Interviewer: The target is Si:ch1073-204b8.1, from Percomorphaceae: FWKEKYYLTYFLFPLSVVQAWSVLCAGHHNRVRACDAYGCNGLYKAVDLVCDDYSIINTPFSGSLAGPVSRKDPAGYQFDGVKLLSDVHCVKIFNIRPYRYSGPVTQGEALGYLLPLQEQFPGITSHLELQMCDGTDPSPFI

The starting nanobody, numbered sequentially like the target, is: QVQLVESGGGLVQAEGSLRLSCLVSGDIFSISHLGWYRQAPGKQREFVARITPVGITQYADSVRGRFTISKDNSKKTLYLQMGSLQPEDTAVYYCRLDHADEYWGQGTQVTVSS

Predicted starting complex, target first:
């Protein structure tokens, strides 16, 4: 059964059917990070999805990988990832190591793995960070 | 070399209309995600509207129903039709192109007088 978000997206985009995104972290449904000792979800206008260190990360939608992305948090720690785009969506996925940085990928395909957080950040909830390229809220699609 | 050049800004009375254009050089226009952003004095740059390569649009709540984003792939031009303008719409408007890399125009001033 499709999630409520799929039906909302369907009604908001009448010219085309927007396929629901695949779960990103292998082994469970997409779950938004709660507050912990290091902060809460949405710190960089993004959604943090709970994911155990080294977990396989799946491709949320079919498209093309468009090279590496990087950001730093306020403490100066660098978080690396990859940009994924299609004719409909464009996202950046941080705190992952993709198996490649360019070329076509298919929805649900294993994209890479989560970079470990627990050793560097004791007490953190391990997660990936998902941003829309235009800075809008990705929550409707997860 | 991708370059974005905005035009069509100016001074307009409240309830008036303006049409902004963004001419894009380079071959990636039709396959890029395109958008308009604006920045009023003393405020952060904010999202106004976007259009995907396939033509799906999204608007900020503050402009929905008054502004229309569109594009012409043959002219490599992105448009923003702005209607029912209010003083709160006064800002520098920027076009954005996003594909492998992101590109911004230098902006065009829109001033709405009462």
């Amino acid at each position: 059964f499709w999630k409520e978000k799929y039906y909302l997206t369907y009604f908001l985009f009448p010219l085309s059917v927007v396929q629901a995104w695949s779960v990103l972290c292998a082994g469970h449904h997409n779950r938004v990070r709660a507050c912990d000792a290091y902060g809460c979800n949405g710190l960089y206008k993004a959604v943090d999805l709970v994911c155990d260190d080294y977990s396989i990360i799946n491709t949320p939608f079919s498209g093309s990988l468009a090279g590496p992305v990087s950001r730093k948090d306020p403490a100066g720690y660098q978080f690396d990832g990859v940009k994924l785009l299609s004719d409909v969506h464009c996202v950046k996925i941080f705190n992952i190591r993709p198996y490649r940085y360019s070329g076509p990928v298919t929805q649900g395909e294993a994209l890479g793995y989560l970079l470990p957080l627990q050793e560097q950040f004791p007490g953190i909830t391990s997660h990936l960070e998902l941003q829309m390229c235009d800075g809008t809220d990705p929550s409707p699609f997860i | 070399q991708v370059q974005l050049v905005e035009s069509g800004g100016g001074l307009v009375q409240a309830e008036g209309s303006l049409r902004l254009s963004c001419l894009v050089s380079g071959d990636i226009f039709s396959i890029s995600h395109l958008g308009w952003y604006r920045q009023a004095p003393g405020k952060q740059r904010e999202f106004v509207a976007r259009i995907t390569p396939v033509g799906i649009t999204q608007y900020a709540d503050s402009v929905r129903g008054r502004f229309t984003i569109s594009k012409d792939n043959s002219k490599k031009t992105l448009y923003l039709q702005m209607g029912s303008l209010q003083p709160e719409d006064t800002a520098v408007y920027y076009c954005r192109l996003d594909h492998a890399d992101e590109y911004w125009g230098q902006g065009t001033q829109v001033t709405v007088s009462s």

Designer: Every structure and every effect on binding discussed here is computed rather than measured.

Interviewer: Is the first trial, T52I in the binder's CDR2, likely to make it stickier toward the target?

Designer: No, likely less sticky. The nanobody has no reliable placement on the target with either threonine or the larger, greasier isoleucine, so there are no contacts to explain the decline. The starting design remains the template, the design on which the next substitution is made.

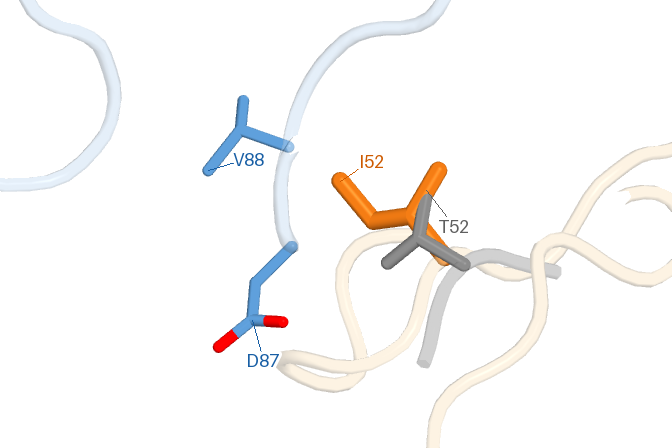
T52I near target Asp87 and Val88, with the old side chain in gray, the new one in orange and target residues in blue. Here and below, any dashes link polar atoms that lie close in one sampled model; only those that persist from model to model count as bonds in the text.

Interviewer: How would you tag the prediction for H33Y, in CDR1: better, worse or a tie?

Designer: Worse. Tyrosine replaces histidine's small polar ring with a larger one tipped by a hydroxyl. The binder still finds no convincing position, so the cause is unclear, and the template keeps His33.

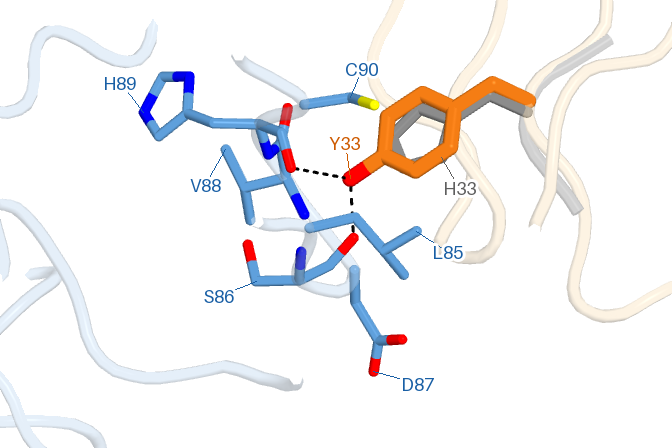
H33Y with the target stretch from Leu85 to Cys90.

Interviewer: Should I expect H33F to leave binding intact, or change it?

Designer: Expect a large change for the better. Where the histidine version had no dependable fit, the binder now settles with Phe33 against target Ser86, Val88, His89 and Cys90, where a loop meets a strand. Phenylalanine differs from tyrosine only in lacking the hydroxyl, which suggests this patch suits a wholly nonpolar ring and accommodates polar groups poorly. H33F joins the template.

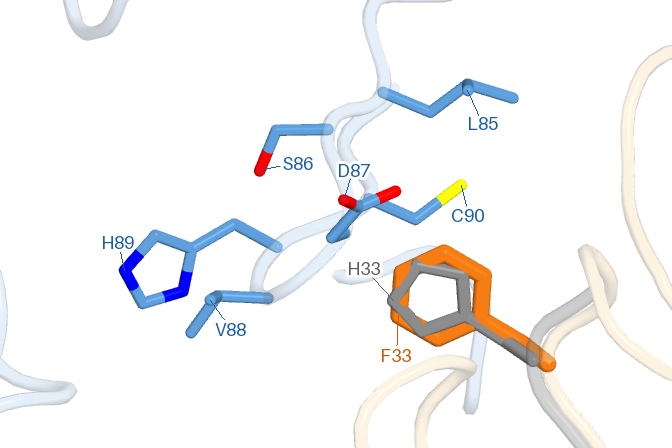
H33F with target residues Leu85 through Cys90.

Interviewer: Up, down or flat: predicted binding after A100V, in CDR3?

Designer: Up. The binder's Ala100 only grazes target Ala66, Lys83 and Leu85, whereas Val100 makes a backbone hydrogen bond to Lys83. Valine's side chain cannot form that bond itself, but its branched shape favors an extended backbone and may hold the loop in a suitable position. The template takes on Val100.

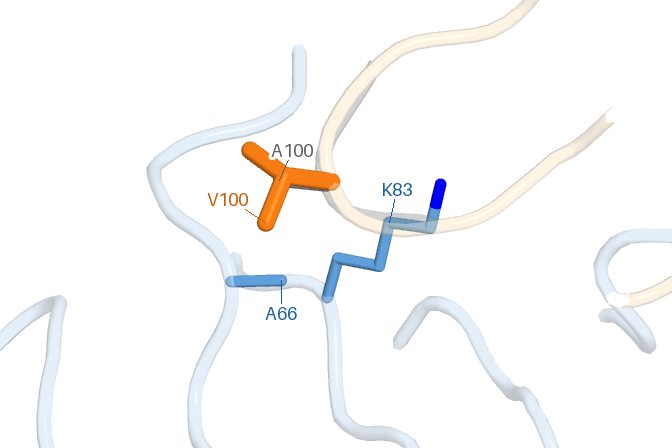
A100V beside target Ala66 and Lys83.

Interviewer: Assume H99F is introduced next door. Is binding predicted to drop?

Designer: Yes, sharply. The binder's His99 rests against target Leu85 and hydrogen-bonds to Lys83 through the backbone. With phenylalanine, the model can no longer place the binder with any certainty. A greasy ring might seem a natural partner for leucine, but histidine's smaller size or polar nitrogens may matter here. His99 stays.

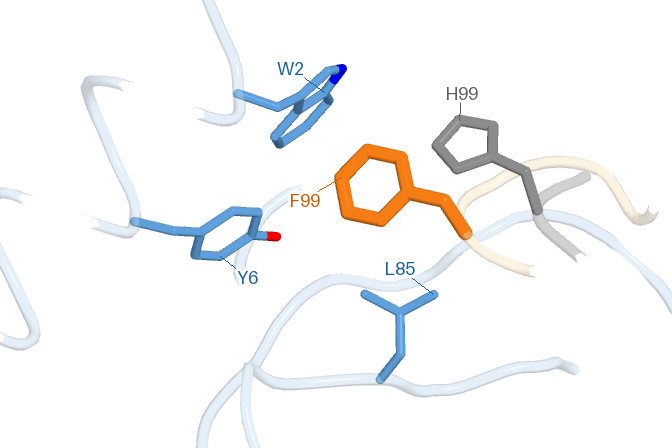
H99F with target Trp2, Tyr6 and Leu85.

Interviewer: Might the R50Q variant, in CDR2, be expected to bind more poorly?

Designer: Yes, much poorer binding is expected. The binder's Arg50 lies against Asp134, in a target loop, and forms a salt bridge with it. Glutamine is shorter and neutral, and the variant has no well-defined binding position. The charge pair probably helps anchor the interface, so the template keeps arginine.

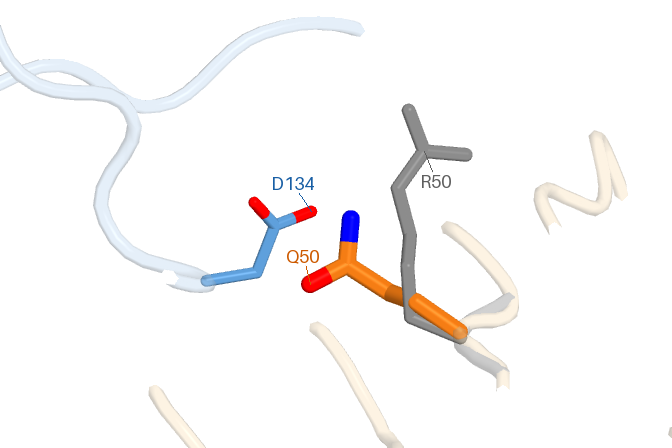
R50Q near target Asp134, with the variant laid onto the earlier design's pose.

Interviewer: Is R50H likely to make the binder stickier?

Designer: No, likely far less sticky. Again the salt bridge to target Asp134 gives way to an uncertain arrangement. Histidine is mostly uncharged at neutral pH and lacks arginine's reach, so it plausibly falls short for the same reasons as glutamine. The template is unchanged.

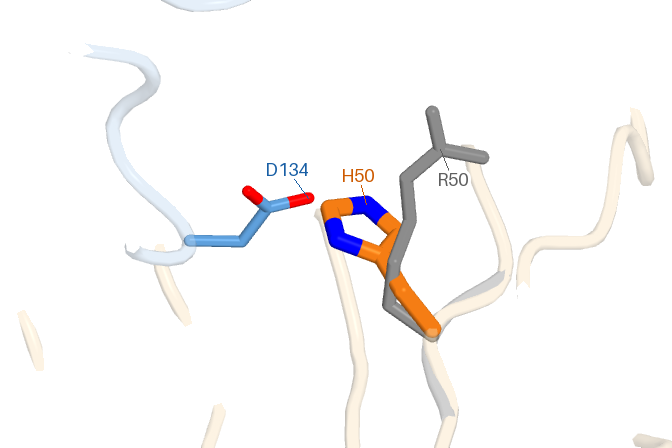
R50H and target Asp134, with the variant superimposed on the earlier design's pose.

Interviewer: Is P53S, also in CDR2, predicted to be better, worse or a tie?

Designer: Far worse. The binder's Pro53 sits against target Asp87, and with serine no trustworthy complex emerges. Proline's ring both supplies a contact surface and restricts the backbone, so serine may leave the loop too loose to meet the target. Pro53 is retained.

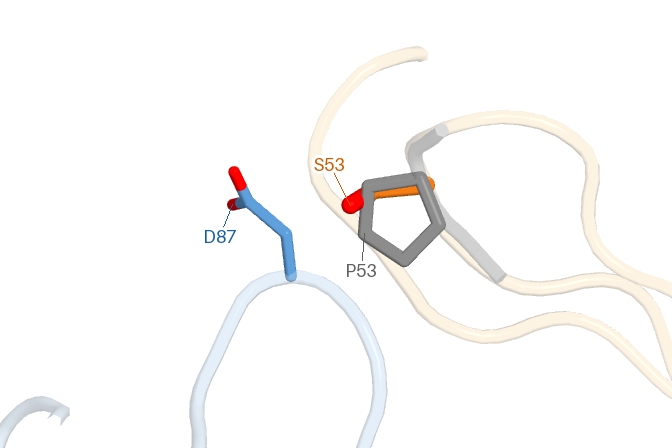
P53S beside target Asp87.

Interviewer: Should I expect the CDR2 pair T52V/Q58L to preserve binding, or change it?

Designer: Change it for the better, by prediction. The binder's Thr52 only brushes target Asp87 and Val88, while Val52 nestles against Val88. Leu58 lies against target Thr136, as Gln58 did. The binder's Val54 also gains a backbone-to-backbone hydrogen bond with Asp87.

Valine keeps threonine's shape but trades its hydroxyl for a methyl, a sensible match for another valine. Isoleucine's earlier decline could reflect its extra bulk, though that template had no settled fit. Since these two substitutions arrive together, neither can take the credit alone. Both enter the template.

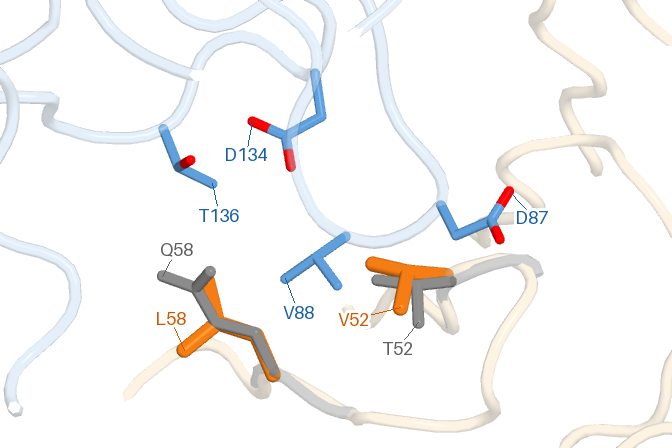
T52V/Q58L with target Asp87, Val88, Asp134 and Thr136.

Interviewer: And after R50K/L58Y, is modelled binding up, down or flat?

Designer: Down. The binder's Lys50 keeps the salt bridge to target Asp134, lies against that residue and adds a hydrogen bond to Thr136. Tyr58, however, has no consistent contact with the target, where leucine leaned on Thr136. The whole binder shifts: its Val54 meets Val88 and its Arg96 meets Asp134, while Phe33 leaves Ser86.

Unlike glutamine and histidine, lysine is compatible with a defined complex, which supports a need for positive charge at position 50. The decline could come from either substitution or both, and neither is kept.

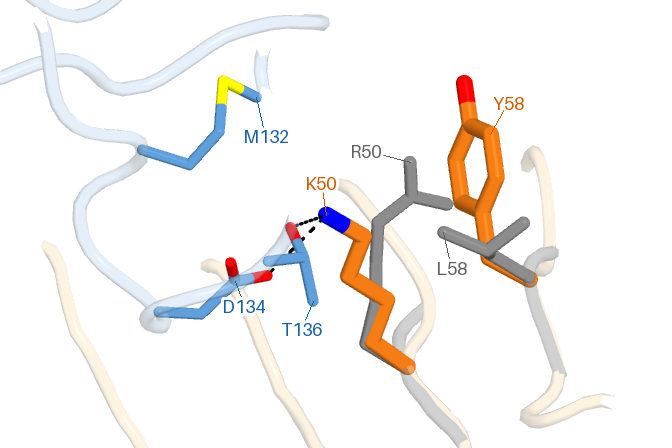
R50K/L58Y with target Met132, Asp134 and Thr136, the old binder laid onto the new pose.

Interviewer: Suppose R96Q goes in at the base of CDR3. Is binding predicted to fall?

Designer: Yes, steeply. The binder's Arg96 hydrogen-bonds to the backbone of target Cys133. Glutamine can donate hydrogen bonds too, yet the variant has no reliable docking position. It may be too short to reach, or the positive charge may matter so near target Asp134. Arg96 stays.

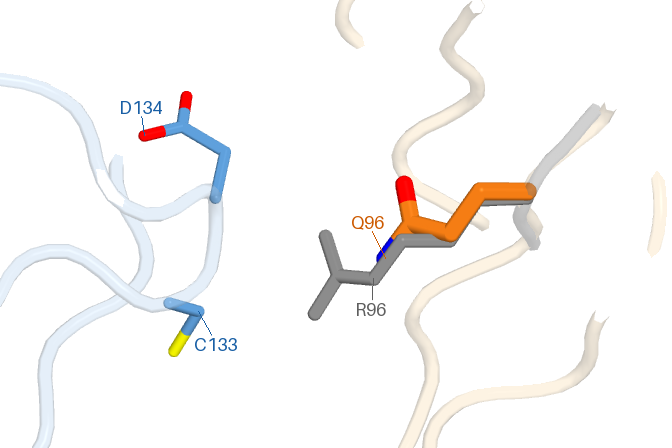
R96Q near target Cys133 and Asp134, with the variant laid onto the earlier design's pose.

Interviewer: Might D98T, in CDR3, be expected to weaken binding?

Designer: Yes, weaker binding is expected. The binder's Asp98 forms a salt bridge with target Lys83, whereas neutral threonine only skims Lys83, Cys90 and Cys133. The binder's Glu102 pairs with Lys83 instead, and Arg50 lies closer against Asp134. But Val54 loses its backbone bond to Asp87, His99 comes off Leu85, and Arg96 sits near the like charge of target Lys92. The replacement salt bridge apparently doesn't make up for the disturbance, so the template keeps Asp98.

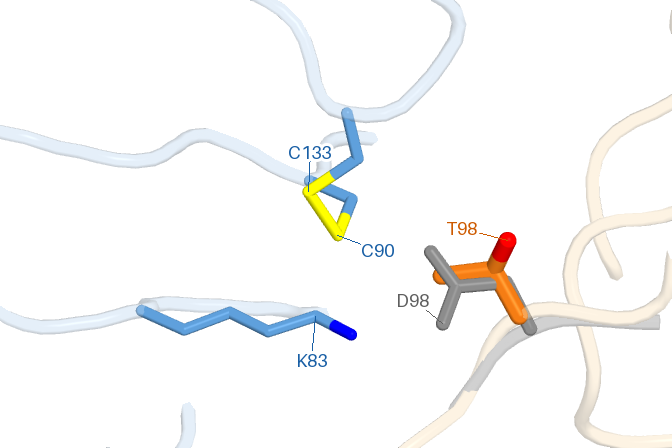
D98T with target Lys83, Cys90 and Cys133.

Interviewer: Is D98S likely to make it stickier than the template?

Designer: No, likely much less sticky. Serine also gives up the charge that pairs with target Lys83, and this time the binder has no dependable placement. Threonine's extra methyl may help preserve some fit, but a hydroxyl appears to be no substitute for the carboxylate. The substitution is set aside.

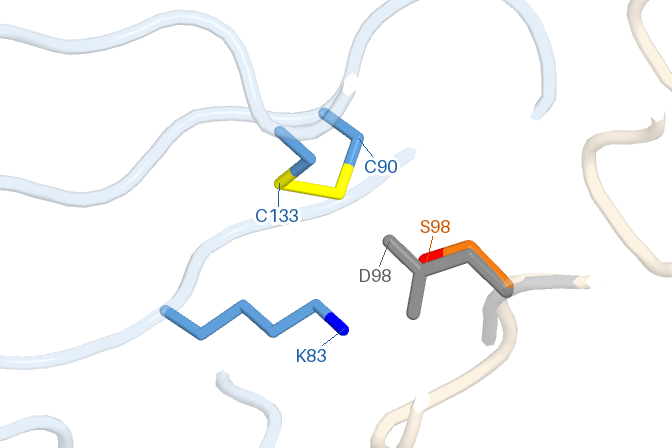
D98S near target Lys83, Cys90 and Cys133, with the variant superimposed on the earlier design's pose.

Interviewer: Which tag does the prediction give L58S: better, worse or tie?

Designer: Worse. The binder's Leu58 touches target Thr136, while serine makes no lasting contact. Elsewhere, the binder's Tyr37 and Arg50 settle against Asp134 and Arg50 hydrogen-bonds to Thr136, but Phe33 loses Ser86. This isolated change suggests leucine contributes, with serine probably too short to reach. The template keeps Leu58.

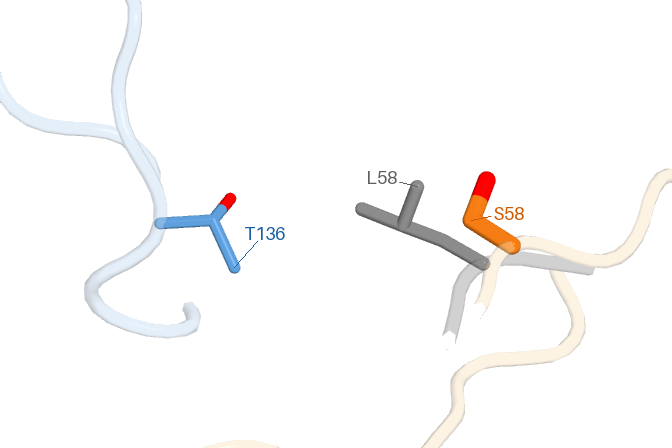
L58S beside target Thr136.

Interviewer: Should I expect D98A to leave binding as it is, or change it?

Designer: Expect a large change for the worse. Alanine's methyl cannot replace the salt bridge to target Lys83, and no convincing complex remains. Threonine, serine and alanine all remove the negative charge and all lower predicted binding, which points to that charge as the important feature. Asp98 stays.

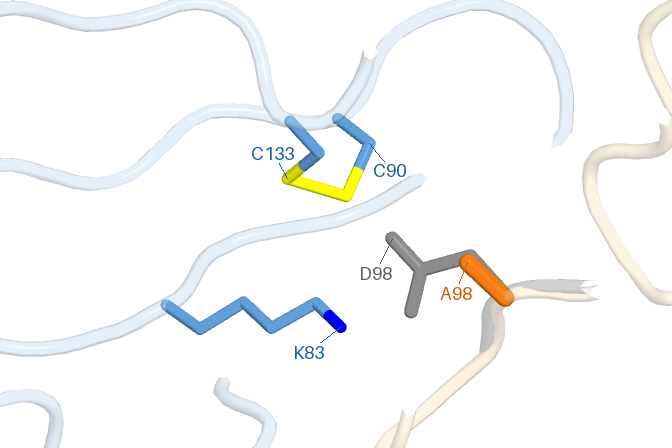
D98A near target Lys83, Cys90 and Cys133, with the variant laid onto the earlier design's pose.

Interviewer: Which design comes out best overall?

Designer: The template carrying H33F/T52V/Q58L/A100V. It has a confidently modelled interface and is predicted to bind far better than the start. Its sequence is: QVQLVESGGGLVQAEGSLRLSCLVSGDIFSISFLGWYRQAPGKQREFVARIVPVGITLYADSVRGRFTISKDNSKKTLYLQMGSLQPEDTAVYYCRLDHVDEYWGQGTQVTVSS

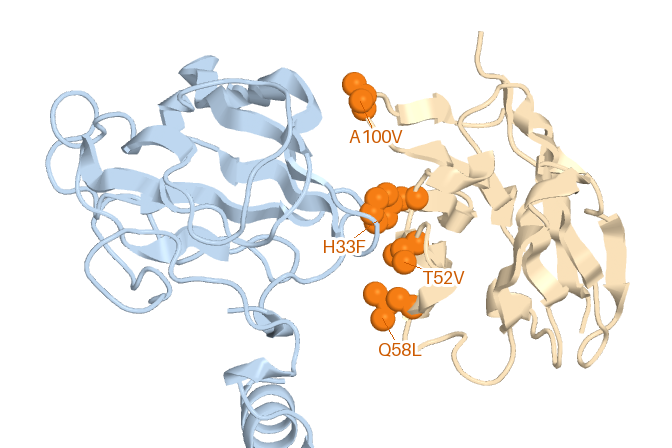
The whole final complex, with the target in pale blue, the binder in pale orange and side chains that differ from the start as orange spheres.

Interviewer: What does this target want from a binder?

Designer: The predictions favor a nonpolar ring at binder position 33, against target Ser86, Val88, His89 and Cys90, together with complementary charges: Arg50 for target Asp134 and Asp98 for target Lys83. The binder's long Arg96 reaches the backbone of Cys133.

In CDR2, they favor compact Val52 against target Val88, rigid Pro53 and the Val54 backbone against Asp87, and medium-sized, nonpolar Leu58 against Thr136. In CDR3, His99 covers target Leu85, and both it and Val100 bond to Lys83 through the backbone. The framework's Tyr37 hydrogen-bonds to the backbone of target Asp134 and its Phe47 rests on Thr136, though neither is varied here.

The predictions argue against removing the charge at binder positions 50, 96 or 98, putting a polar ring at 33, shrinking 58 to serine, or swapping Pro53 for serine or His99 for phenylalanine.